# Designing an antibody against a Lactiplantibacillus N-acetyltransferase

The target, an N-acetyltransferase from Lactiplantibacillus: MVKSMEFTREAHRFYFNDETGKLAGEITFPAINDDQTWVIEHTFVRDDYGHQGIAGQLTRAVIEAARAEGKHIQPLCTYAKAYFDRHPEAADVLVTSSQSKE

The starting antibody Fv, numbered sequentially along each chain: VH: EVQLQESGPGLVKPSETLSLTCTVSGDSITKYDQNWIRQPPGRALEWMGYISYRGSTEYSLSLRSRITISRDTSKNQYSLRLSSVTAADTAMYYCALYSRSTLAIKYWGQGTTVTVSS VL: DIVLTQSPSSLSASVGDRVTITCRASESNGDSNSDSLHWFQQKPGKAPKLLIYLVLFLQSGVPSRFSGSGSGTDFTLTISSLQPEDFATYYCQQRHGTTWTFGQGTKLEIK

Co-folded model of the target and the binder:
């Protein structure tokens, strides 16, 4: 059973800290292509929080935010690429070839 | 429009320090990673290093013992120092800005030639 | 250190030709941001110009005859119908961690 995490949002970042205020996980997604595309460039979950589905939750938070804001996603980091390979239901946010030529 | 201009001496004696300044207009350098790239005559581009938007530095392994990149944000300028130069350091030197809008180097200066000669 | 090897090192082509230039990275494990790969055009006496970023995104103002593809260690720049202004040297560049590497360049000359 995976508990739903609550992440802190910056303009192009979700993160959370442990109880001592130290970074425990984050995902960064800078905007490119005239702000139409978010690139998931970095996904990090600290080892002591590993194997709890948190990286997937961070990725889903980016997907939901992209849907809400009308953005497309280009997965760059290896976790994000693998996530989209495993979750075809998220393909609606992926960049197509026509969108990359803007 | 963001524009970059390199300035500094075009001739440097062997064993001395090469020193260049990049002046940026049209935007604040603190929004970018501020790079130096060089190109020896007739040869490929070589990345030398950068000072990041937050002020931290990264240098290519081959140059790290001789290179310093610094900036003066109040003048919107950043600088290159390369010590102990030899003829192998003769090149066109470019300043260039890495933009998070492309996650790539987007803006380049015109370049300035530095010749290392007695 | 990662070495980027471009192929060919030079080529001659005619206006209207389809041109393909490749960039191969020396590391094959693919455990980093390998798709942080970019293409630059450089004309004699001028600074390089960004053409394509992150393998496939066209920089603003670059004609649509330019395109990029690839992943992992093998990347390609394609010009679908060569124009007179496209004769230049082309460089790939890749990020590995905190460092950057340029390919050796591909000189495209008029036939």
């Amino acid at each position: 059973m995976v508990k739903s995490m609550e992440f802190t949002r910056e303009a192009h970042r979700f993160y959370f800290n442990d109880e001592t205020g130290k970074l425990a996980g984050e995902i960064t997604f800078p905007a490119i292509n005239d702000d139409q595309t978010w690139v998931i460039e970095h996904t990090f979950v600290r080892d002591d929080y590993g194997h709890q589905g948190i990286a997937g939750q961070l990725t889903r938070a980016v997907i939901e935010a992209a849907r809400a804001e009308g953005k497309h996603i280009q997965p760059l980091c290896t976790y994000a690429k693998a996530y989209f390979d495993r979750h075809p239901e998220a393909a609606d946010v992926l960049v197509t070839s026509s969108q990359s030529k803007e | 429009e963001v524009q970059l201009q390199e300035s500094g001496p075009g001739l440097v004696k062997p064993s001395e320090t090469l020193s260049l300044t990049c002046t940026v207009s049209g935007d604040s350098i603190t929004k970018y990673d501020q790079n130096w790239i060089r190109q020896p005559p007739g040869r490929a581009l070589e990345w030398m290093g950068y000072i990041s938007y937050r002020g931290s530095t990264e240098y290519s392994l081959s140059l790290r013992s001789r290179i310093t990149i610094s900036r003066d944000t109040s003048k919107n300028q950043y600088s290159l120092r390369l010590s102990s130069v030899t003829a192998a350091d003769t090149a066109m030197y470019y300043c260039a800005l890495y933009s998070r809008s492309t996650l790539a180097i987007k803006y380049w200066g015109q370049g300035t030639t530095v010749t290392v000669s007695s | 250190d990662i070495v980027l090897t471009q192929s060919p090192s030079s080529l001659s082509a005619s206006v209207g030709d389809r041109v393909t230039i490749t960039c191969r990275a020396s590391e094959s494990n693919g455990d980093s941001n390998s798709d942080s790969l970019h293409w630059f055009q450089q004309k004699p006496g001028k600074a390089p110009k960004l053409l394509i970023y992150l393998v496939l995104f066209l920089q603003s103002g670059v004609p649509s005859r330019f395109s990029g593809s690839g992943s992992g260690t093998d990347f390609t720049l394609t010009i679908s119908s060569l124009q007179p202004e496209d004769f230049a040297t082309y460089y790939c560049q890749q990020r590995h961690g905190t460092t950057w590497t340029f390919g050796q360049g591909t000189k495209l000359e008029i036939k």

All structures and mutation effects described here came from computer predictions, and none was measured.

## CDR-H3 and the light-chain loops

The first design combined VH L103H, VL N33P and VL Y53R, and predicted affinity fell sharply. VH L103, in CDR-H3, had rested against target P30, I32 and V39, and VL N33, in CDR-L1, against target L76. The framework residue VL Y53 had covered target I32 and hydrogen-bonded to the backbone of target N33. The variant could not be placed reliably. Polar side chains may have suited this hydrophobic patch poorly, though the proline could also have distorted CDR-L1.

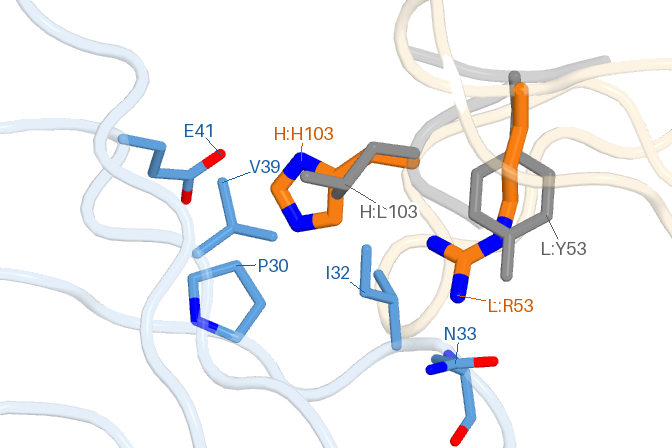
VH L103H and VL Y53R, laid onto the earlier design's pose near target P30, I32, N33 and V39, with old side chains gray, new ones orange and target residues blue. Each close-up shows one of several predicted models, with close polar atoms joined by dashes; only those that persist from model to model count as bonds in the text.

VL S36K, L54F and L58I came next, and together they were predicted to bind far worse than the starting sequence, which remained the working design. VL S36 had only grazed target L76. In CDR-L2, VL L54 had sat against target V39 and L76, while VL L58 had met target K101 and shared a backbone hydrogen bond with target S100. No dependable pose emerged, so crowding by the larger side chains was only a possible explanation.

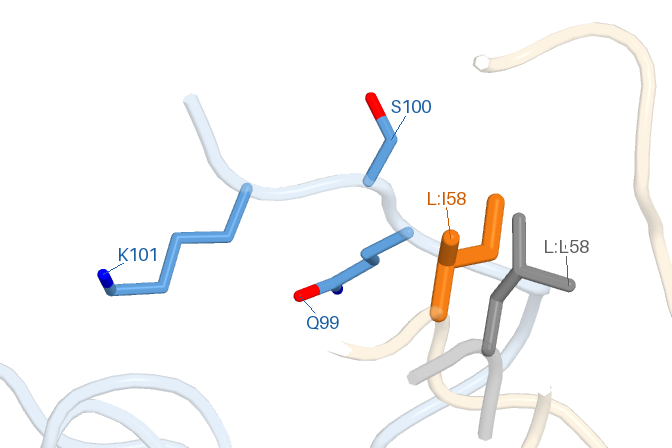
VL L58I beside target Q99, S100 and K101.

A design with VH R100E, VH L103Y and VL D31T underperformed in silico. VH R100 had formed a salt bridge with target E41, whereas the glutamate, sharing that residue's charge, found no stable partner. The tyrosine left target P30 but kept I32 and V39, reached L76 and hydrogen-bonded to E41. VL T31 lost a faint contact with target T78. The pose also shifted, drawing CDR-L2 off target S100 and bringing VL L56 against target V95, which may have offset anything the tyrosine offered.

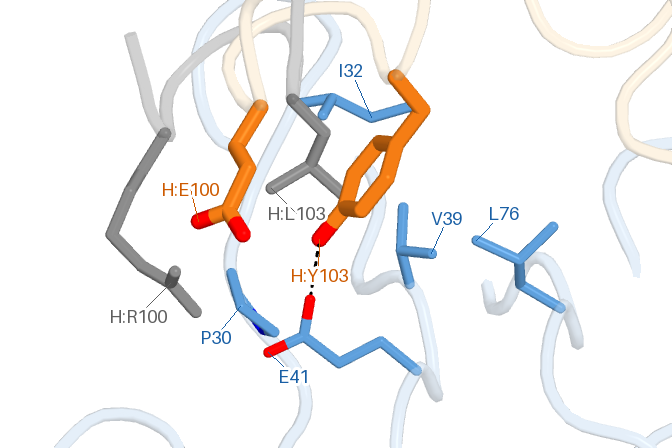
VH L103Y and R100E with target P30, I32, V39, E41 and L76.

On its own, VL F57S was predicted to diminish binding severely. This CDR-L2 phenylalanine had nestled among target I32, N33, T37, Q74, V95 and S100, and with serine the complex became uncertain. A small polar side chain probably left most of that space unfilled.

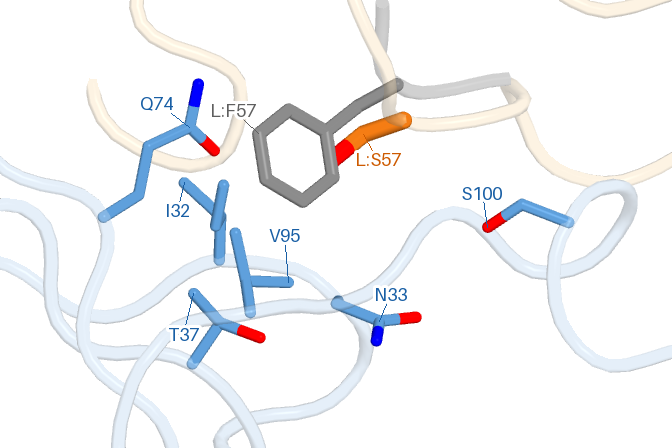
VL F57S among target I32, N33, T37, Q74, V95 and S100.

With VH L103A and VL D31N, predicted affinity fell steeply, and no convincing pose remained. VL D31 had merely brushed target T78, so the likelier cause was the alanine, which is hydrophobic but much too short to cover target P30, I32 and V39 as leucine had.

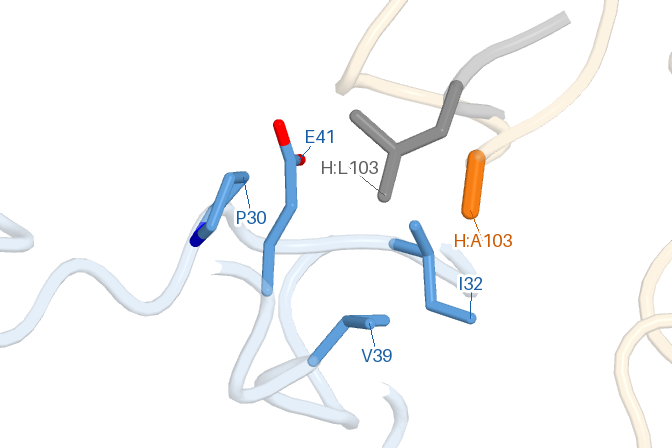
VH L103A near target P30, I32, V39 and E41.

## The charged contacts and their neighbors

VH R100K left predicted affinity about unchanged and was not adopted. The lysine kept the positive charge, but traded the salt bridge to target E41 for glancing contacts with target A31 and I32. VL L56 and L58 also lost their hold on target S100. Those losses did not explain the even result, and they suggested that neither the salt bridge nor these CDR-L2 contacts was indispensable.

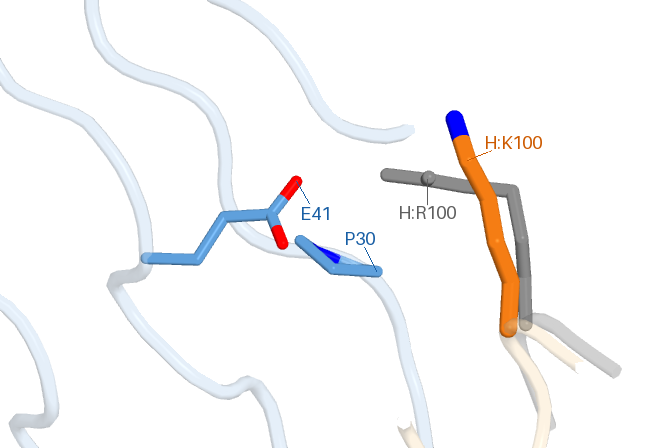
VH R100K beside target P30 and E41.

The pairing of VL D35N and L54V was predicted to bind worse. VL D35, in CDR-L1, had made a salt bridge with target K81, while the neutral asparagine only skimmed target E41 and L76. The shorter valine kept target V39 but exchanged L76 for I32. Either the missing charge or the reduced reach could have been responsible.

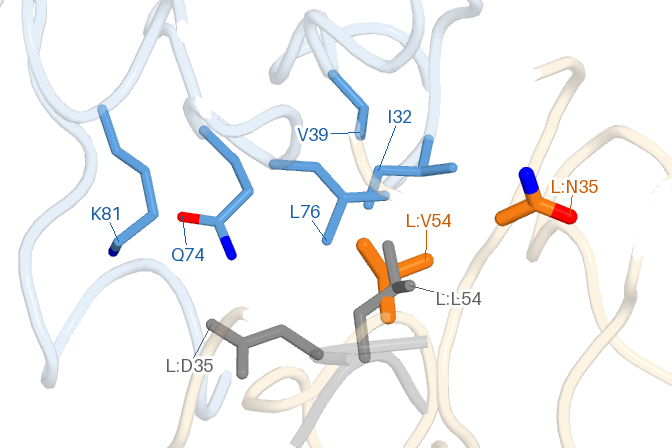
VL L54V and D35N with target I32, V39, L76 and K81.

VH R100F with VL S34T underperformed by a wide margin in silico. Phenylalanine could not replace the salt bridge to target E41 and made only a faint contact with target A31. VL T34 lost the serine's light touch on target K81, and VL L56 and L58 again let go of target S100. Since lysine had lost much the same contacts at no clear cost, the bulky uncharged ring or the threonine presumably did further harm.

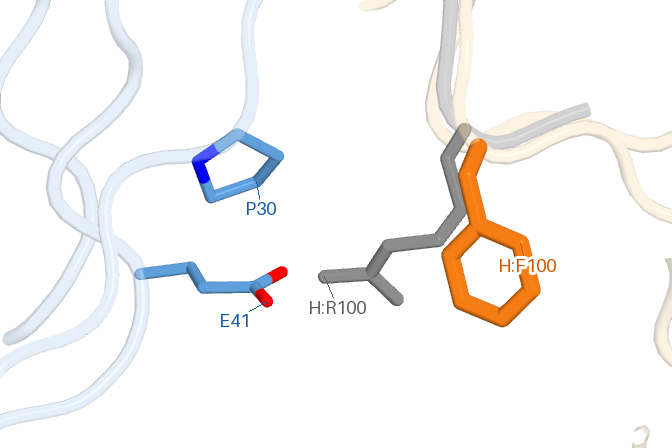
VH R100F beside target P30 and E41.

## Side-chain shape in CDR-L2 and CDR-H3

For VL F57L, predicted affinity fell a long way. Leucine kept the position hydrophobic, yet the antibody no longer settled reliably on the target. Taken with the serine result, this suggested that the site between target I32, T37, Q74 and V95 needed the breadth and flatness of a ring.

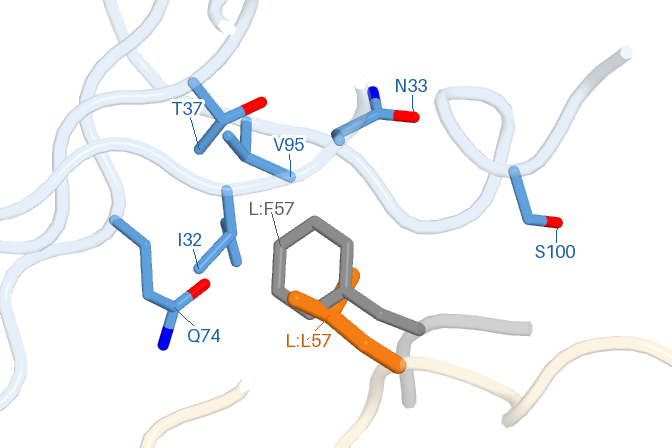
VL F57L among target I32, N33, T37, Q74, V95 and S100.

The CDR-H3 mutation VH S101T was predicted to diminish binding. Serine had lightly touched target A31, I32 and N33, and threonine kept the first two. The backbone hydrogen bond from VL L58 to target S100 also disappeared. The added methyl group may have nudged the loop, but these small contact changes did not fully account for the result.

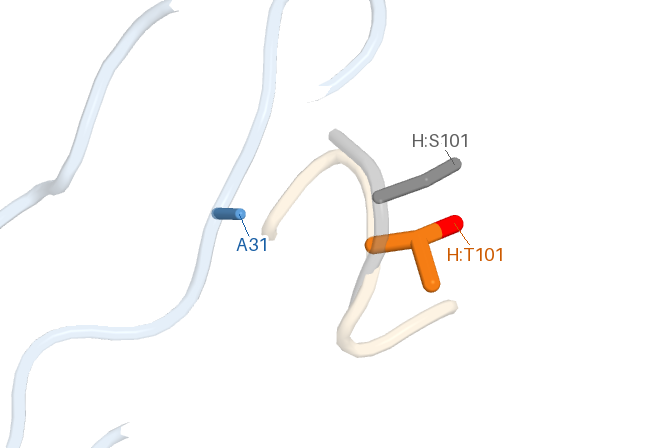
VH S101T next to target A31.

Combining VL S34L and L54R gave a design predicted to bind much worse, with no trustworthy pose. VL S34 had been only marginally in contact with target K81. Arginine was the stronger suspect, because it put a long, charged side chain where VL L54 had lain against hydrophobic target V39 and L76.

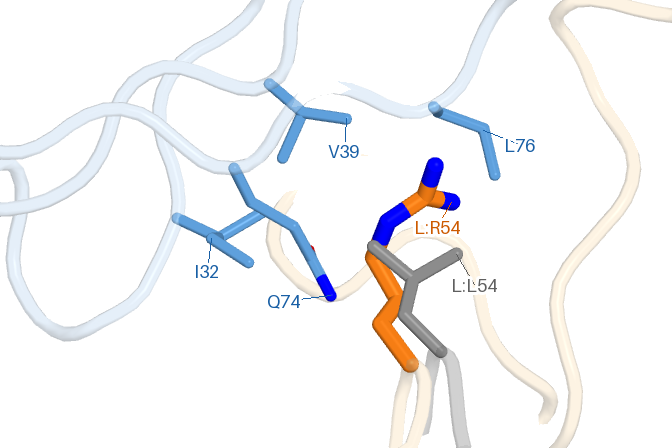
VL L54R near target I32, V39, Q74 and L76.

VH L103F, made alone, was predicted to boost binding and became the working design. Phenylalanine kept the leucine's contacts with target P30, I32 and V39 and extended to E41 and L76. The larger ring apparently covered the hydrophobic patch more completely. Tyrosine had reached similarly far, but its accompanying mutations prevented a fair comparison.

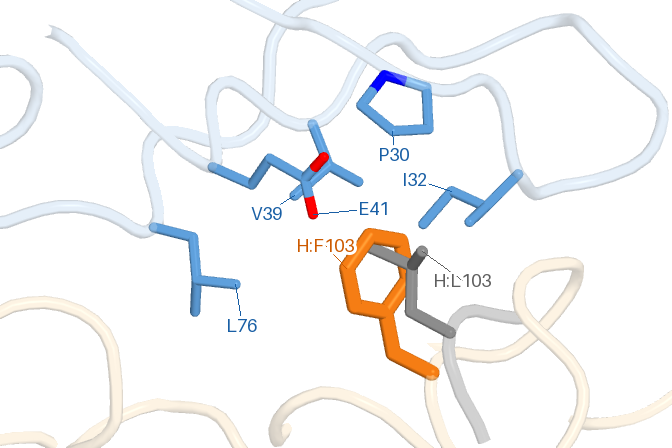
VH L103F with target P30, I32, V39, E41 and L76.

From there, VH F103S sent predicted affinity sharply down. With serine in place of the ring that had spanned target P30 to L76, the complex could not be modelled with confidence. This single mutation supported what the alanine design had suggested, that the position needed hydrophobic bulk.

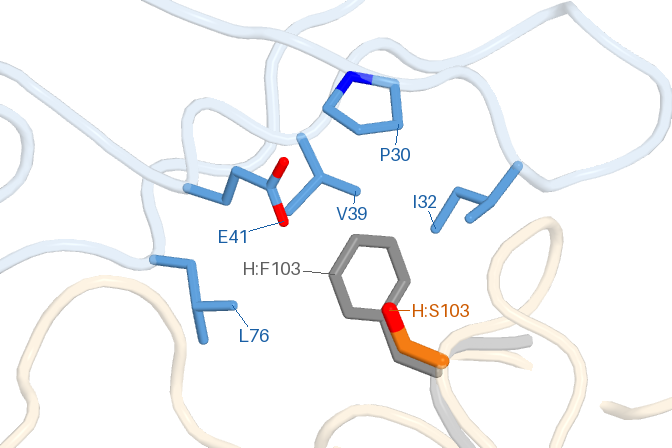
VH F103S, laid onto the earlier design's pose near target P30, I32, V39, E41 and L76.

## The target's C-terminal end and the loops around L76

The CDR-L2 pair VL L56M and L58N outperformed the working design in silico and replaced it. Both positions kept the backbone hydrogen bonds they had been making to target S100. The flexible methionine now also lay against that serine, and the asparagine against target K101. In the framework, VL S64 gained a backbone hydrogen bond to target K101 and VL S67 came alongside it, while VL S32 reached target L76. The light chain seemed to sit more snugly along the target's polar end, though neither mutation could be credited separately.

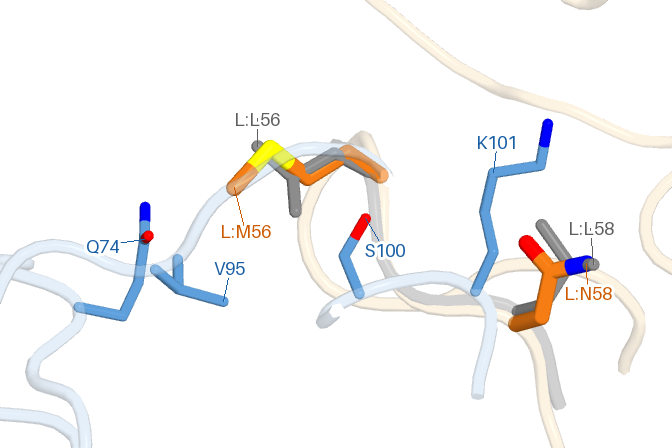
VL L56M and L58N near target Q74, V95, S100 and K101.

VH R100K was then combined with VL N29S and S36Q. Predicted affinity rose, and all three were carried forward. This time the lysine kept the salt bridge to target E41 and also leaned on target P30. In CDR-L1, the longer glutamine reached target L76 where VL S36 had lacked a lasting contact, and VL position 29 had none before or after. Lysine alone had been neutral earlier, so the gain may have come from the glutamine or from the lysine's new surroundings.

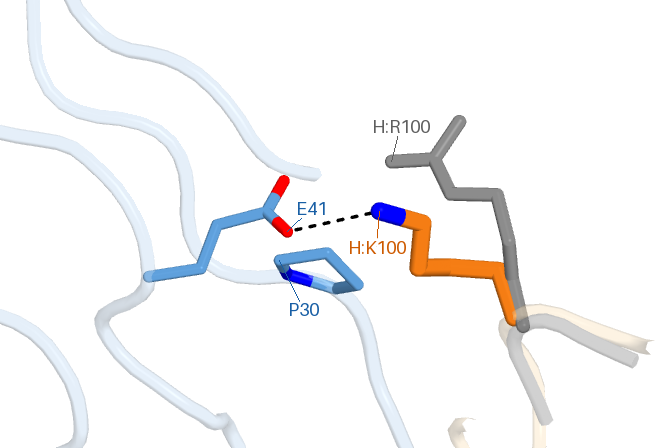
VH R100K beside target P30 and E41.

A design carrying VH F103L, VL D31N and VL N58L was predicted to bind far worse. The restored VH leucine held only target V39, and VH K100 lost both target P30 and its salt bridge to E41. VL L58 kept the backbone bond to target S100 but left K101. VL N31 replaced faint contacts at target T78 and K81 with a backbone hydrogen bond to K81, which probably could not make up for the retreat of CDR-H3.

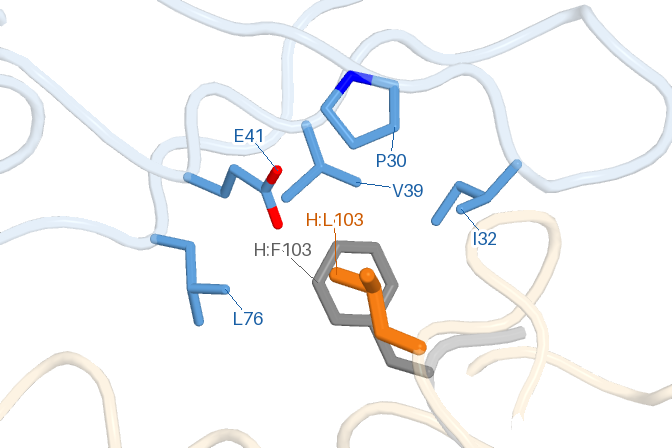
VH F103L with target P30, I32, V39, E41 and L76.

Together, VH S101H, VL D31E and VL Y53F were predicted to diminish binding greatly. VL F53 still covered target I32 but, lacking a hydroxyl, lost the hydrogen bond to the backbone of target N33. VH H101 grazed target A31 and I32 but no longer N33, and VL E31 gained a backbone hydrogen bond to target K81. VH K100 again separated from target P30 and E41, perhaps displaced by the larger histidine next door.

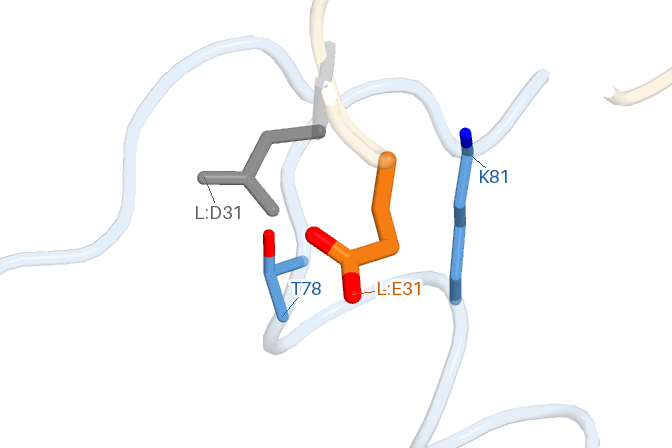
VL D31E near target T78 and K81.

## The whole interface

The best design carried VH R100K and L103F with VL N29S, S36Q, L56M and L58N. It was predicted to bind far better than the starting antibody, with a confidently modelled interface.

Its sequence: VH: EVQLQESGPGLVKPSETLSLTCTVSGDSITKYDQNWIRQPPGRALEWMGYISYRGSTEYSLSLRSRITISRDTSKNQYSLRLSSVTAADTAMYYCALYSKSTFAIKYWGQGTTVTVSS VL: DIVLTQSPSSLSASVGDRVTITCRASESSGDSNSDQLHWFQQKPGKAPKLLIYLVMFNQSGVPSRFSGSGSGTDFTLTISSLQPEDFATYYCQQRHGTTWTFGQGTKLEIK

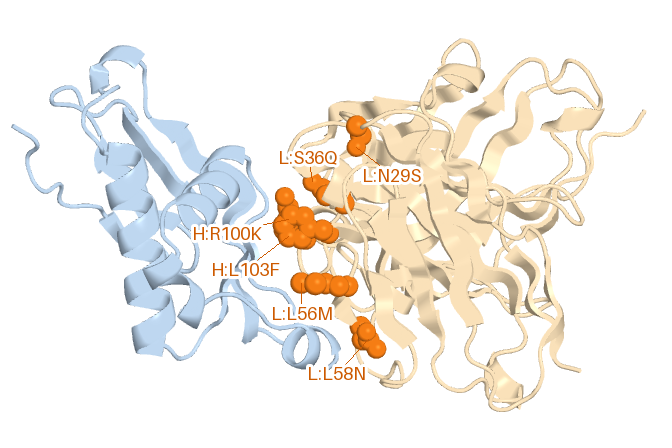
The whole final complex, with the target pale blue, the binder pale orange and side chains that differ from the start as orange spheres.

Above all, the predictions favored two phenylalanines, one at VH 103 over target P30, I32, V39 and L76, and one at VL 57 among target I32, N33, T37, Q74 and V95. Serine was heavily penalized at both, and leucine fell short of the ring at both. Beside them, the favored design kept leucine at VL 54 and a tyrosine at VL 53 that hydrogen-bonded to the target backbone, although alternatives there were tested only in combinations.

Around this core, the predictions favored complementary charges, with lysine or arginine at VH 100 facing target E41 and aspartate at VL 35 facing target K81. Methionine at VL 56 and asparagine at VL 58 were favored as a pair along target S100 and K101, and glutamine at VL 36 helped cover target L76 as part of a favorable combination. The changes to avoid were shrinking either phenylalanine and, more tentatively, enlarging VH S101, removing the paired charges or bringing charged side chains onto the hydrophobic patch.